Scientist: The target is a co-chaperone DjlA N-terminal domain-containing protein from Betaproteobacteria: MMRPYPPNSAEAIARLLAMFLVTDGEMDHHEIEALEELNAYEVLGLGRKQFMDVLISYCDDISDEADEQDGTIHLIDKQRIDNLLTDVTDRSRRILACALAIDVTKSDGQISDPEMALLRYMMDSWEITLEDIENEFVRQ

The starting nanobody, numbered sequentially rather than by an antibody scheme, is: QVQLVESGGGLVRTGGSLRLSCAASGSNLVFYILKWYRQAPGLQREWIATIYPLGPAEYASSVEGRFTGSRENEETVYLYLNNLEPEDTAVYYCEVTHVFTKKTYWGQGTQVTVSS

Computed backbone of the complex, before any changes:
């Protein structure tokens, strides 16, 4: 039961980044500190505290989605992912979110298999290619 | 290269309103942090607003509550100036900085004059 955010909002995209941070079952200071180095806060227009509030809220919300029969918390859930992806409807903001997700997942020098699968799923669902992302760098 | 054109300036009476625009032909401003500045005669440029790609705008205390920034589309950003005072008289500039390359571009400015 995910709390709502306005479509295309900074919080909606920050929550997608939070999903990437927790995908492999670990959330550590190294990944969180990397966000400060990647300028993600300036793009989002959120400070560190506001981003942490989104991240904590995400963790709380997925904990509330624990399996009623066995209490299991699913870090990867297709229905949840699909619902979160509907929060970003603007194509340019989808490209921006994909670029930020790539930066976040690469911050420790290696993209894990679950993170890569999630990234591919998000890009496929939104019909965004690596070329689409690269074109925004070249156009400047 | 990004080419920015500000427009919408003019002469208004105290209490009046104007809508400024910052337009970038052929560039997608969603990937840029956009800032508004103004410069009154003989003074330094003053930051007045930042319009982020995603988050809420930020405003200088001198204009907060009276000025509102919004993104119209991928190439145009507006600054709505309400309840204008003579002290708001200045040339208004937009500046954009690309979020990934950090390259920065300025417009030529648009004159706002507020008469008493």
């Amino acid at each position: 039961m995910m709390r709502p955010y306005p479509p295309n909002s900074a919080e909606a995209i920050a929550r997608l980044l939070a999903m990437f941070l927790v995908t492999d079952g670990e959330m550590d200071h190294h990944e969180i500190e990397a966000l400060e180095e990647l300028n993600a806060y300036e793009v989002l227009g959120l400070g560190r505290k506001q981003f942490m509030d989104v991240l904590i809220s995400y963790c709380d919300d997925i904990s509330d989605e624990a399996d009623e029969q066995d209490g299991t918390i699913h870090l990867i859930d297709k229905q949840r992912i699909d619902n979160l992806l509907t929060d970003v409807t603007d194509r340019s903001r989808r490209i921006l979110a994909c670029a930020l997700a790539i930066d976040v997942t690469k911050s420790d020098g290696q993209i894990s298999d679950p993170e890569m699968a999630l990234l591919r799923y998000m890009m496929d669902s939104w019909e965004i290619t690596l070329e689409d992302i690269e074109n925004e760098f070249v156009r400047q | 290269q990004v080419q920015l054109v500000e427009s919408g300036g003019g002469l208004v009476r105290t209490g009046g309103s104007l809508r400024l625009s910052c337009a970038a032909s052929g560039s997608n401003l969603v990937f840029y942090i956009l800032k508004w500045y103004r410069q009154a005669p003989g003074l330094q440029r003053e930051w007045i607003a930042t319009i982020y790609p995603l988050g809420p705008a930020e405003y200088a205390s001198s204009v907060e509550g009276r000025f509102t920034g919004s993104r119209e589309n991928e190439e145009t950003v507006y600054l709505y100036l309400n309840n204008l005072e003579p002290e708001d008289t200045a040339v208004y500039y937009c500046e954009v900085t690309h979020v990934f390359t950090k390259k920065t571009y300025w417009g030529q400015g648009t004159q706002v004059t507020v008469s008493s």

Colleague: Every structure and binding effect we discuss is a computed prediction, not a measurement.

Scientist: The first design puts isoleucine in place of Phe100, a CDR3 residue resting against the target's Leu96, Ala99 and Phe137. What happens?

Colleague: The edit is predicted to be strongly deleterious. The nanobody no longer has a reliable placement on the target. This hydrophobic patch probably needs the broad aromatic ring, which a smaller, branched side chain cannot replace.

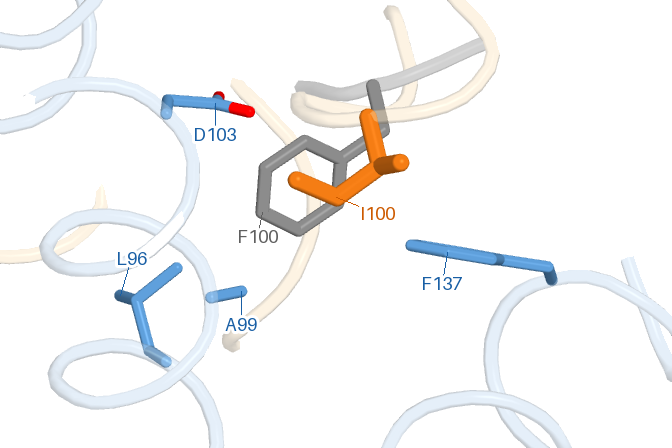
Isoleucine (orange) in place of Phe100 (gray), with the target's Leu96, Ala99, Asp103 and Phe137 in blue. Here and below, any dashes link polar atoms that lie close in one sampled model; only those that persist from model to model count as bonds in the text.

Scientist: What about asparagine in place of Lys103, also in CDR3? The lysine only grazes the target's Gln140.

Colleague: That is predicted to be beneficial, and it becomes the working design. Asn103 lies against Gln140 and hydrogen-bonds to it. A short amide may pair with the glutamine more readily than a long, flexible lysine does.

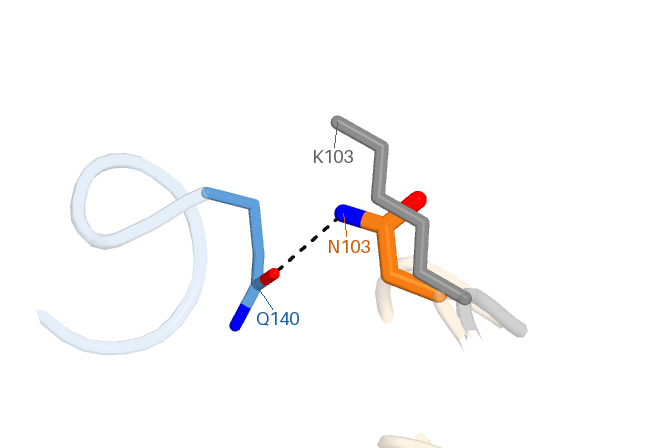
Asparagine in place of Lys103, beside the target's Gln140.

Scientist: Keeping Asn103, how does isoleucine in place of Val99 fare? This CDR3 valine touches the target's Val43 and makes a backbone hydrogen bond to its Asn39.

Colleague: The prediction is strongly deleterious. No dependable bound arrangement emerges. Isoleucine adds just one methylene group, so space here may be tight.

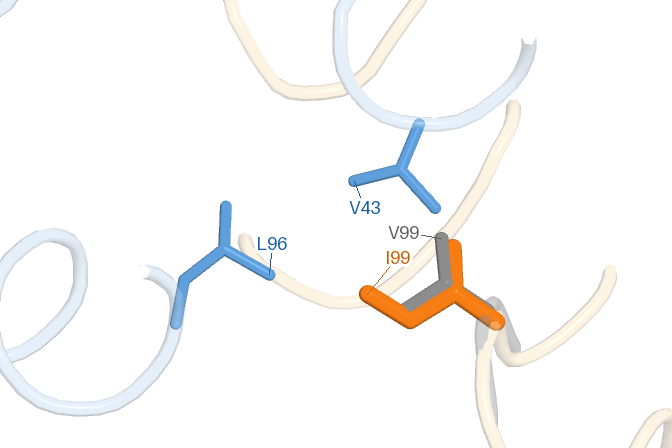
Isoleucine in place of Val99, with the target's Val43 and Leu96.

Scientist: In CDR1, what comes of glutamine in place of Tyr32, which just brushes the target's Gln140?

Colleague: It is predicted to be strongly deleterious. Gln32 makes no lasting target contact. In CDR2, Gly55 gains a backbone hydrogen bond with the target's Leu44, while Pro56 leaves the target's Ala10 and Gly45. The tyrosine's faint contact doesn't explain so large an effect; perhaps its ring supports the binder's loops.

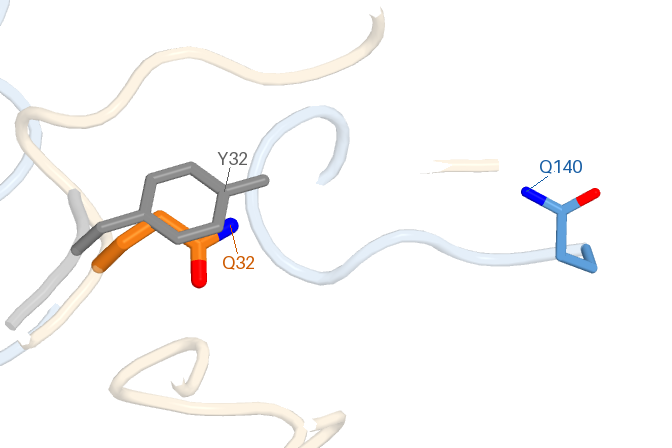
Glutamine in place of Tyr32, with the target's Gln140.

Scientist: And arginine in place of Asn28, the CDR1 residue hydrogen-bonded to the target's Ser92?

Colleague: A deleterious effect is predicted, so Asn28 stays. Arginine keeps that bond and adds a salt bridge to the target's Glu136. The binder's Leu54 and His98 also gain contacts, so these changes don't explain the result. Restraining and desolvating arginine may cost more than the bridge returns.

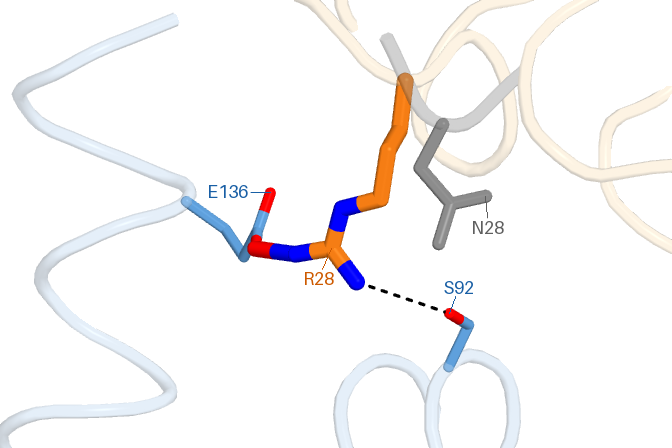
Arginine in place of Asn28, with the target's Ser92 and Glu136.

Scientist: In CDR2, how about valine in place of Pro53, which sits against the target's Val43?

Colleague: This edit is predicted to be strongly deleterious. The binder's position becomes uncertain. Valine is also hydrophobic, so what matters is probably proline's particular shape or its restraint of the loop backbone.

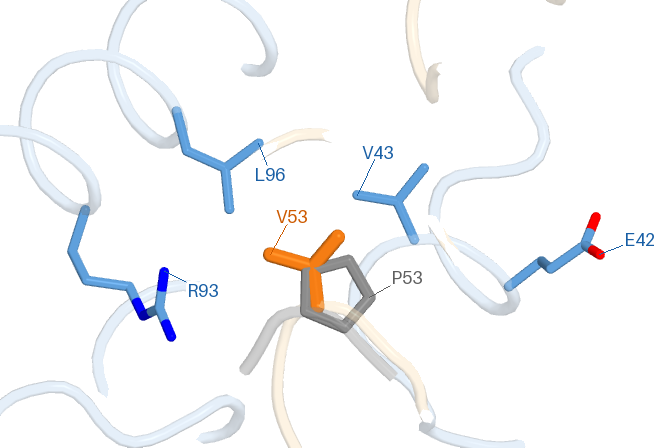
Valine in place of Pro53, with the target's Glu42, Val43, Arg93 and Leu96.

Scientist: Next door, what does phenylalanine in place of Leu54 do? The leucine nestles among the target's Ala10, Ile13, Leu44, Arg93 and Leu96.

Colleague: It is predicted to be beneficial and joins Asn103 in the working design. The ring trades Ala10 for the target's Asn8 and Val43 and keeps the other contacts. The binder's Pro53 now touches Leu96 and makes a backbone hydrogen bond to Arg93. Its Gly55 bonds to Asn8's backbone, though its Pro56 loses contact. The larger ring seems to fill this mostly hydrophobic pocket better.

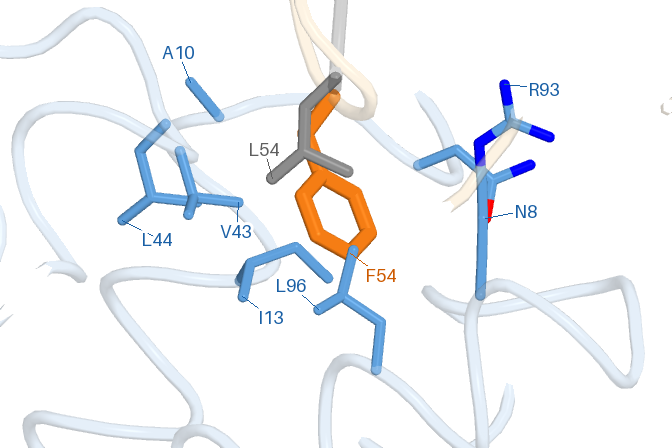
Phenylalanine in place of Leu54, with target residues including Ile13, Val43, Leu44 and Leu96.

Scientist: Suppose CDR1 has glutamate in place of Ile33, which leans on the target's Glu42?

Colleague: That is predicted to be strongly deleterious. No convincing complex forms. The likely cause is repulsion, since a negative charge replaces a nonpolar side chain beside an acidic target residue.

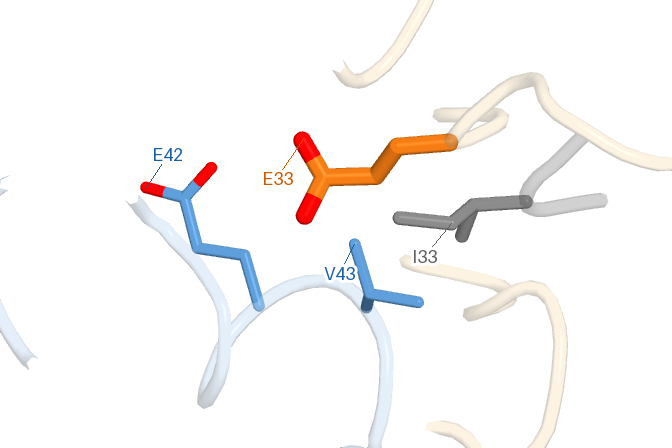
Glutamate in place of Ile33, with the target's Glu42 and Val43.

Scientist: What about valine in place of Pro56? In the working design, this CDR2 proline has no consistent target contact.

Colleague: The prediction is beneficial, and Val56 is carried forward with Phe54 and Asn103. It settles against the target's Gly45. Phe54 shifts from the target's Asn8 to Ala10, while the binder's Gly55 and Glu74 lose hydrogen bonds to the target's Asn8 and Ser92, respectively. Better nonpolar packing may outweigh those losses.

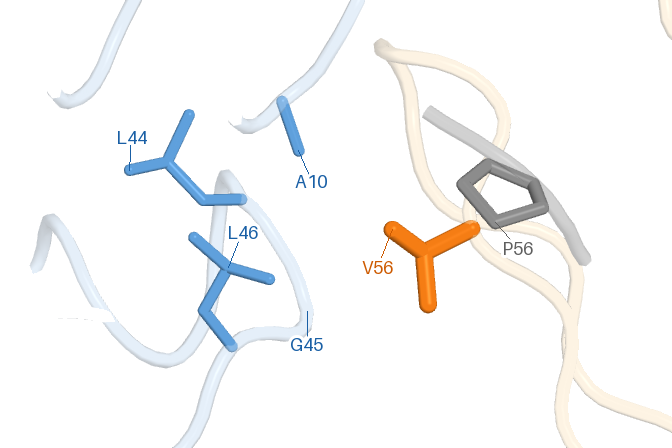
Valine in place of Pro56, with the target's Ala10, Leu44, Gly45 and Leu46.

Scientist: How does methionine in place of Phe54 compare? The ring now contacts the target's Ala10, Ile13, Val43, Leu44, Arg93 and Leu96.

Colleague: Methionine is predicted to be deleterious. It reaches the target's Asn8 and Ser9 but gives up Val43 and Leu96. The binder's Pro53 also loses Leu96, although its Glu74 and His98 gain contacts. A flexible chain probably fills the pocket's hydrophobic side less well than the ring.

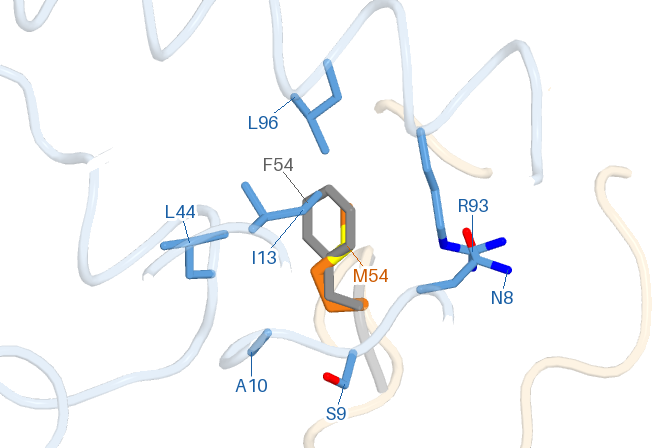
Methionine in place of Phe54, with target residues including Asn8, Ser9, Ile13 and Leu96.

Scientist: And leucine in place of Phe54, returning the original residue to that same pocket with Val56 now present?

Colleague: Here the predicted effect is strongly deleterious. Leucine picks up the target's Ser9 but misses Val43. The binder's Tyr52 and Pro53 lose the target's Leu44 and Leu96, respectively, and new contacts with the target's Gln140 don't compensate. This suggests that phenylalanine helps seat its CDR2 neighbours too.

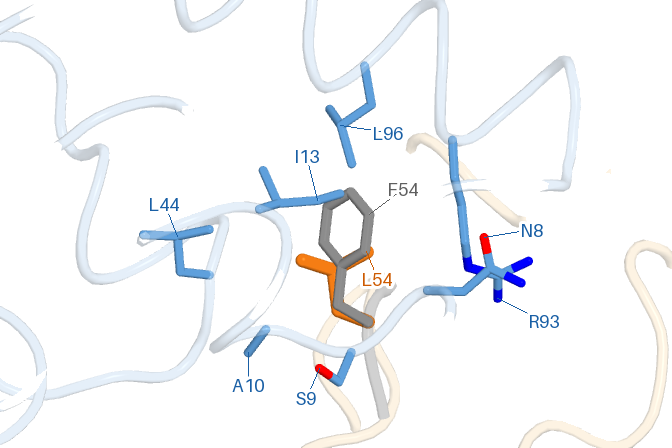
Leucine in place of Phe54, with target residues including Ser9, Ile13, Leu44 and Leu96.

Scientist: What follows from glutamate in place of Pro53? The proline now touches the target's Val43 and Leu96, with a backbone hydrogen bond to its Arg93.

Colleague: It is predicted to be strongly deleterious. The binder cannot be placed with confidence. Like valine, glutamate probably sacrifices the shape proline provides, and it also brings a charge to nonpolar neighbours.

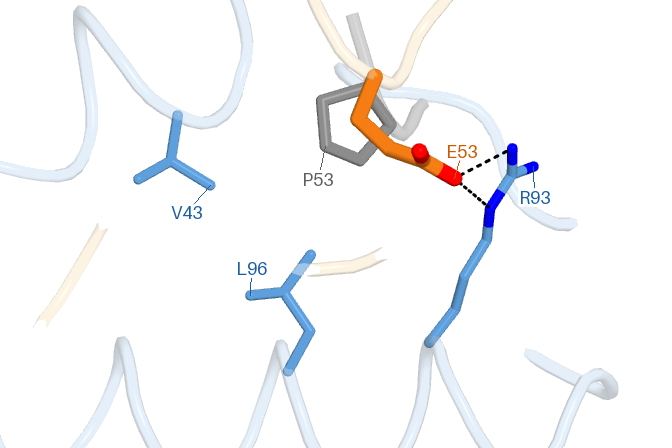
Glutamate in place of Pro53, with the target's Val43, Arg93 and Leu96.

Scientist: What about arginine in place of Phe54, whose ring lies in the pocket around the target's Ile13, Leu44 and Leu96?

Colleague: A strongly deleterious effect is predicted. There is no trustworthy binding geometry to inspect. Burying a positive charge among hydrophobic residues, close to the target's Arg93, is likely to be costly.

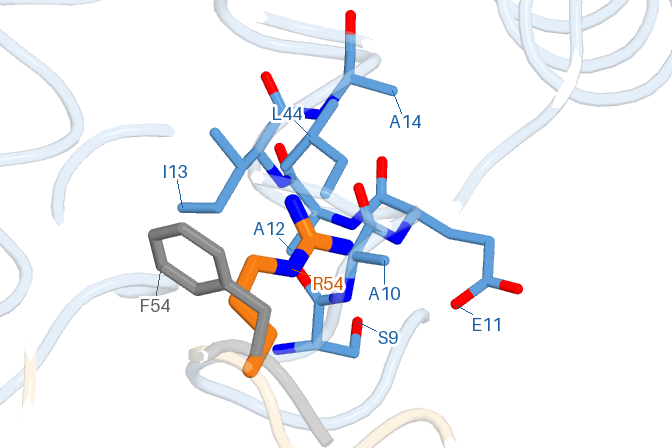
Arginine in place of Phe54, overlaid on the earlier design's pose, with target residues including Ala10, Ile13 and Leu44.

Scientist: Back in CDR3, how does serine in place of Thr101 fare? The threonine rests on the target's Phe137.

Colleague: The edit is predicted to be about neutral, and the working design keeps Thr101. Serine only skims the target's Arg139 and Gln140, while the binder's Asn103 regains its lapsed packing and hydrogen bond with Gln140. The loss and gain may roughly cancel.

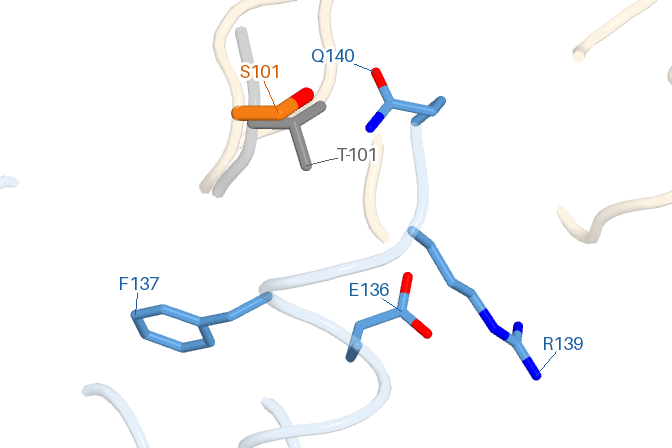
Serine in place of Thr101, with the target's Glu136, Phe137, Arg139 and Gln140.

Scientist: And leucine in place of Phe31? This CDR1 ring lies across the target's Ser92, Ile95, Leu96 and Glu136.

Colleague: Leucine there is predicted to be strongly deleterious. It keeps the other contacts but misses Ile95. The binder's Tyr52 and Pro53 also lose some packing, and its Lys102 loses a hydrogen bond to the target's Asn39. The ring's reach may steady the wider interface.

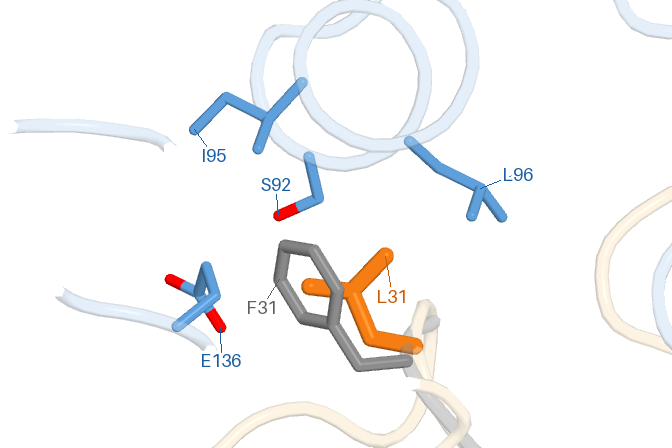
Leucine in place of Phe31, with the target's Ser92, Ile95, Leu96 and Glu136.

Scientist: Which design is best overall?

Colleague: The one with phenylalanine in place of Leu54, valine in place of Pro56 and asparagine in place of Lys103. It is predicted to be far better than the start, with a confidently modelled interface. Its sequence is: QVQLVESGGGLVRTGGSLRLSCAASGSNLVFYILKWYRQAPGLQREWIATIYPFGVAEYASSVEGRFTGSRENEETVYLYLNNLEPEDTAVYYCEVTHVFTKNTYWGQGTQVTVSS

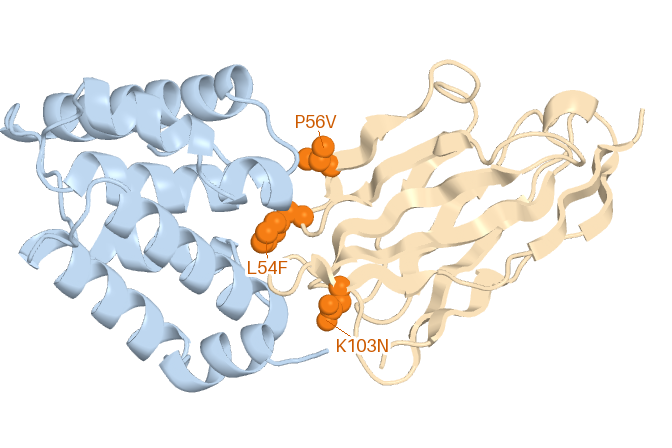
The whole final complex, with the target pale blue, the binder pale orange and the changed side chains Phe54, Val56 and Asn103 as orange spheres.

Scientist: So what does this target want from a binder?

Colleague: The predictions favor aromatic rings around the target's Leu96. The binder's Phe31 reaches the target's Ile95, its Phe100 covers the target's Ala99 and Phe137, and its Phe54 fills the target pocket lined by Ile13, Val43 and Leu44.

Around those rings, they favor compact binder residues: proline at 53, valine at 56 and 99, and nonpolar isoleucine at 33. At the edge, asparagine is preferred at 28 and 103, although Asn103's bond to the target's Gln140 does not persist in the final design. Binder position 101 accepts threonine or serine.

They argue against swapping the rings for aliphatic chains, enlarging the binder's Val99, trading its Tyr32 for glutamine, or putting glutamate at its positions 33 or 53 or arginine at 54. Overall, they favor a close hydrophobic fit over added charge.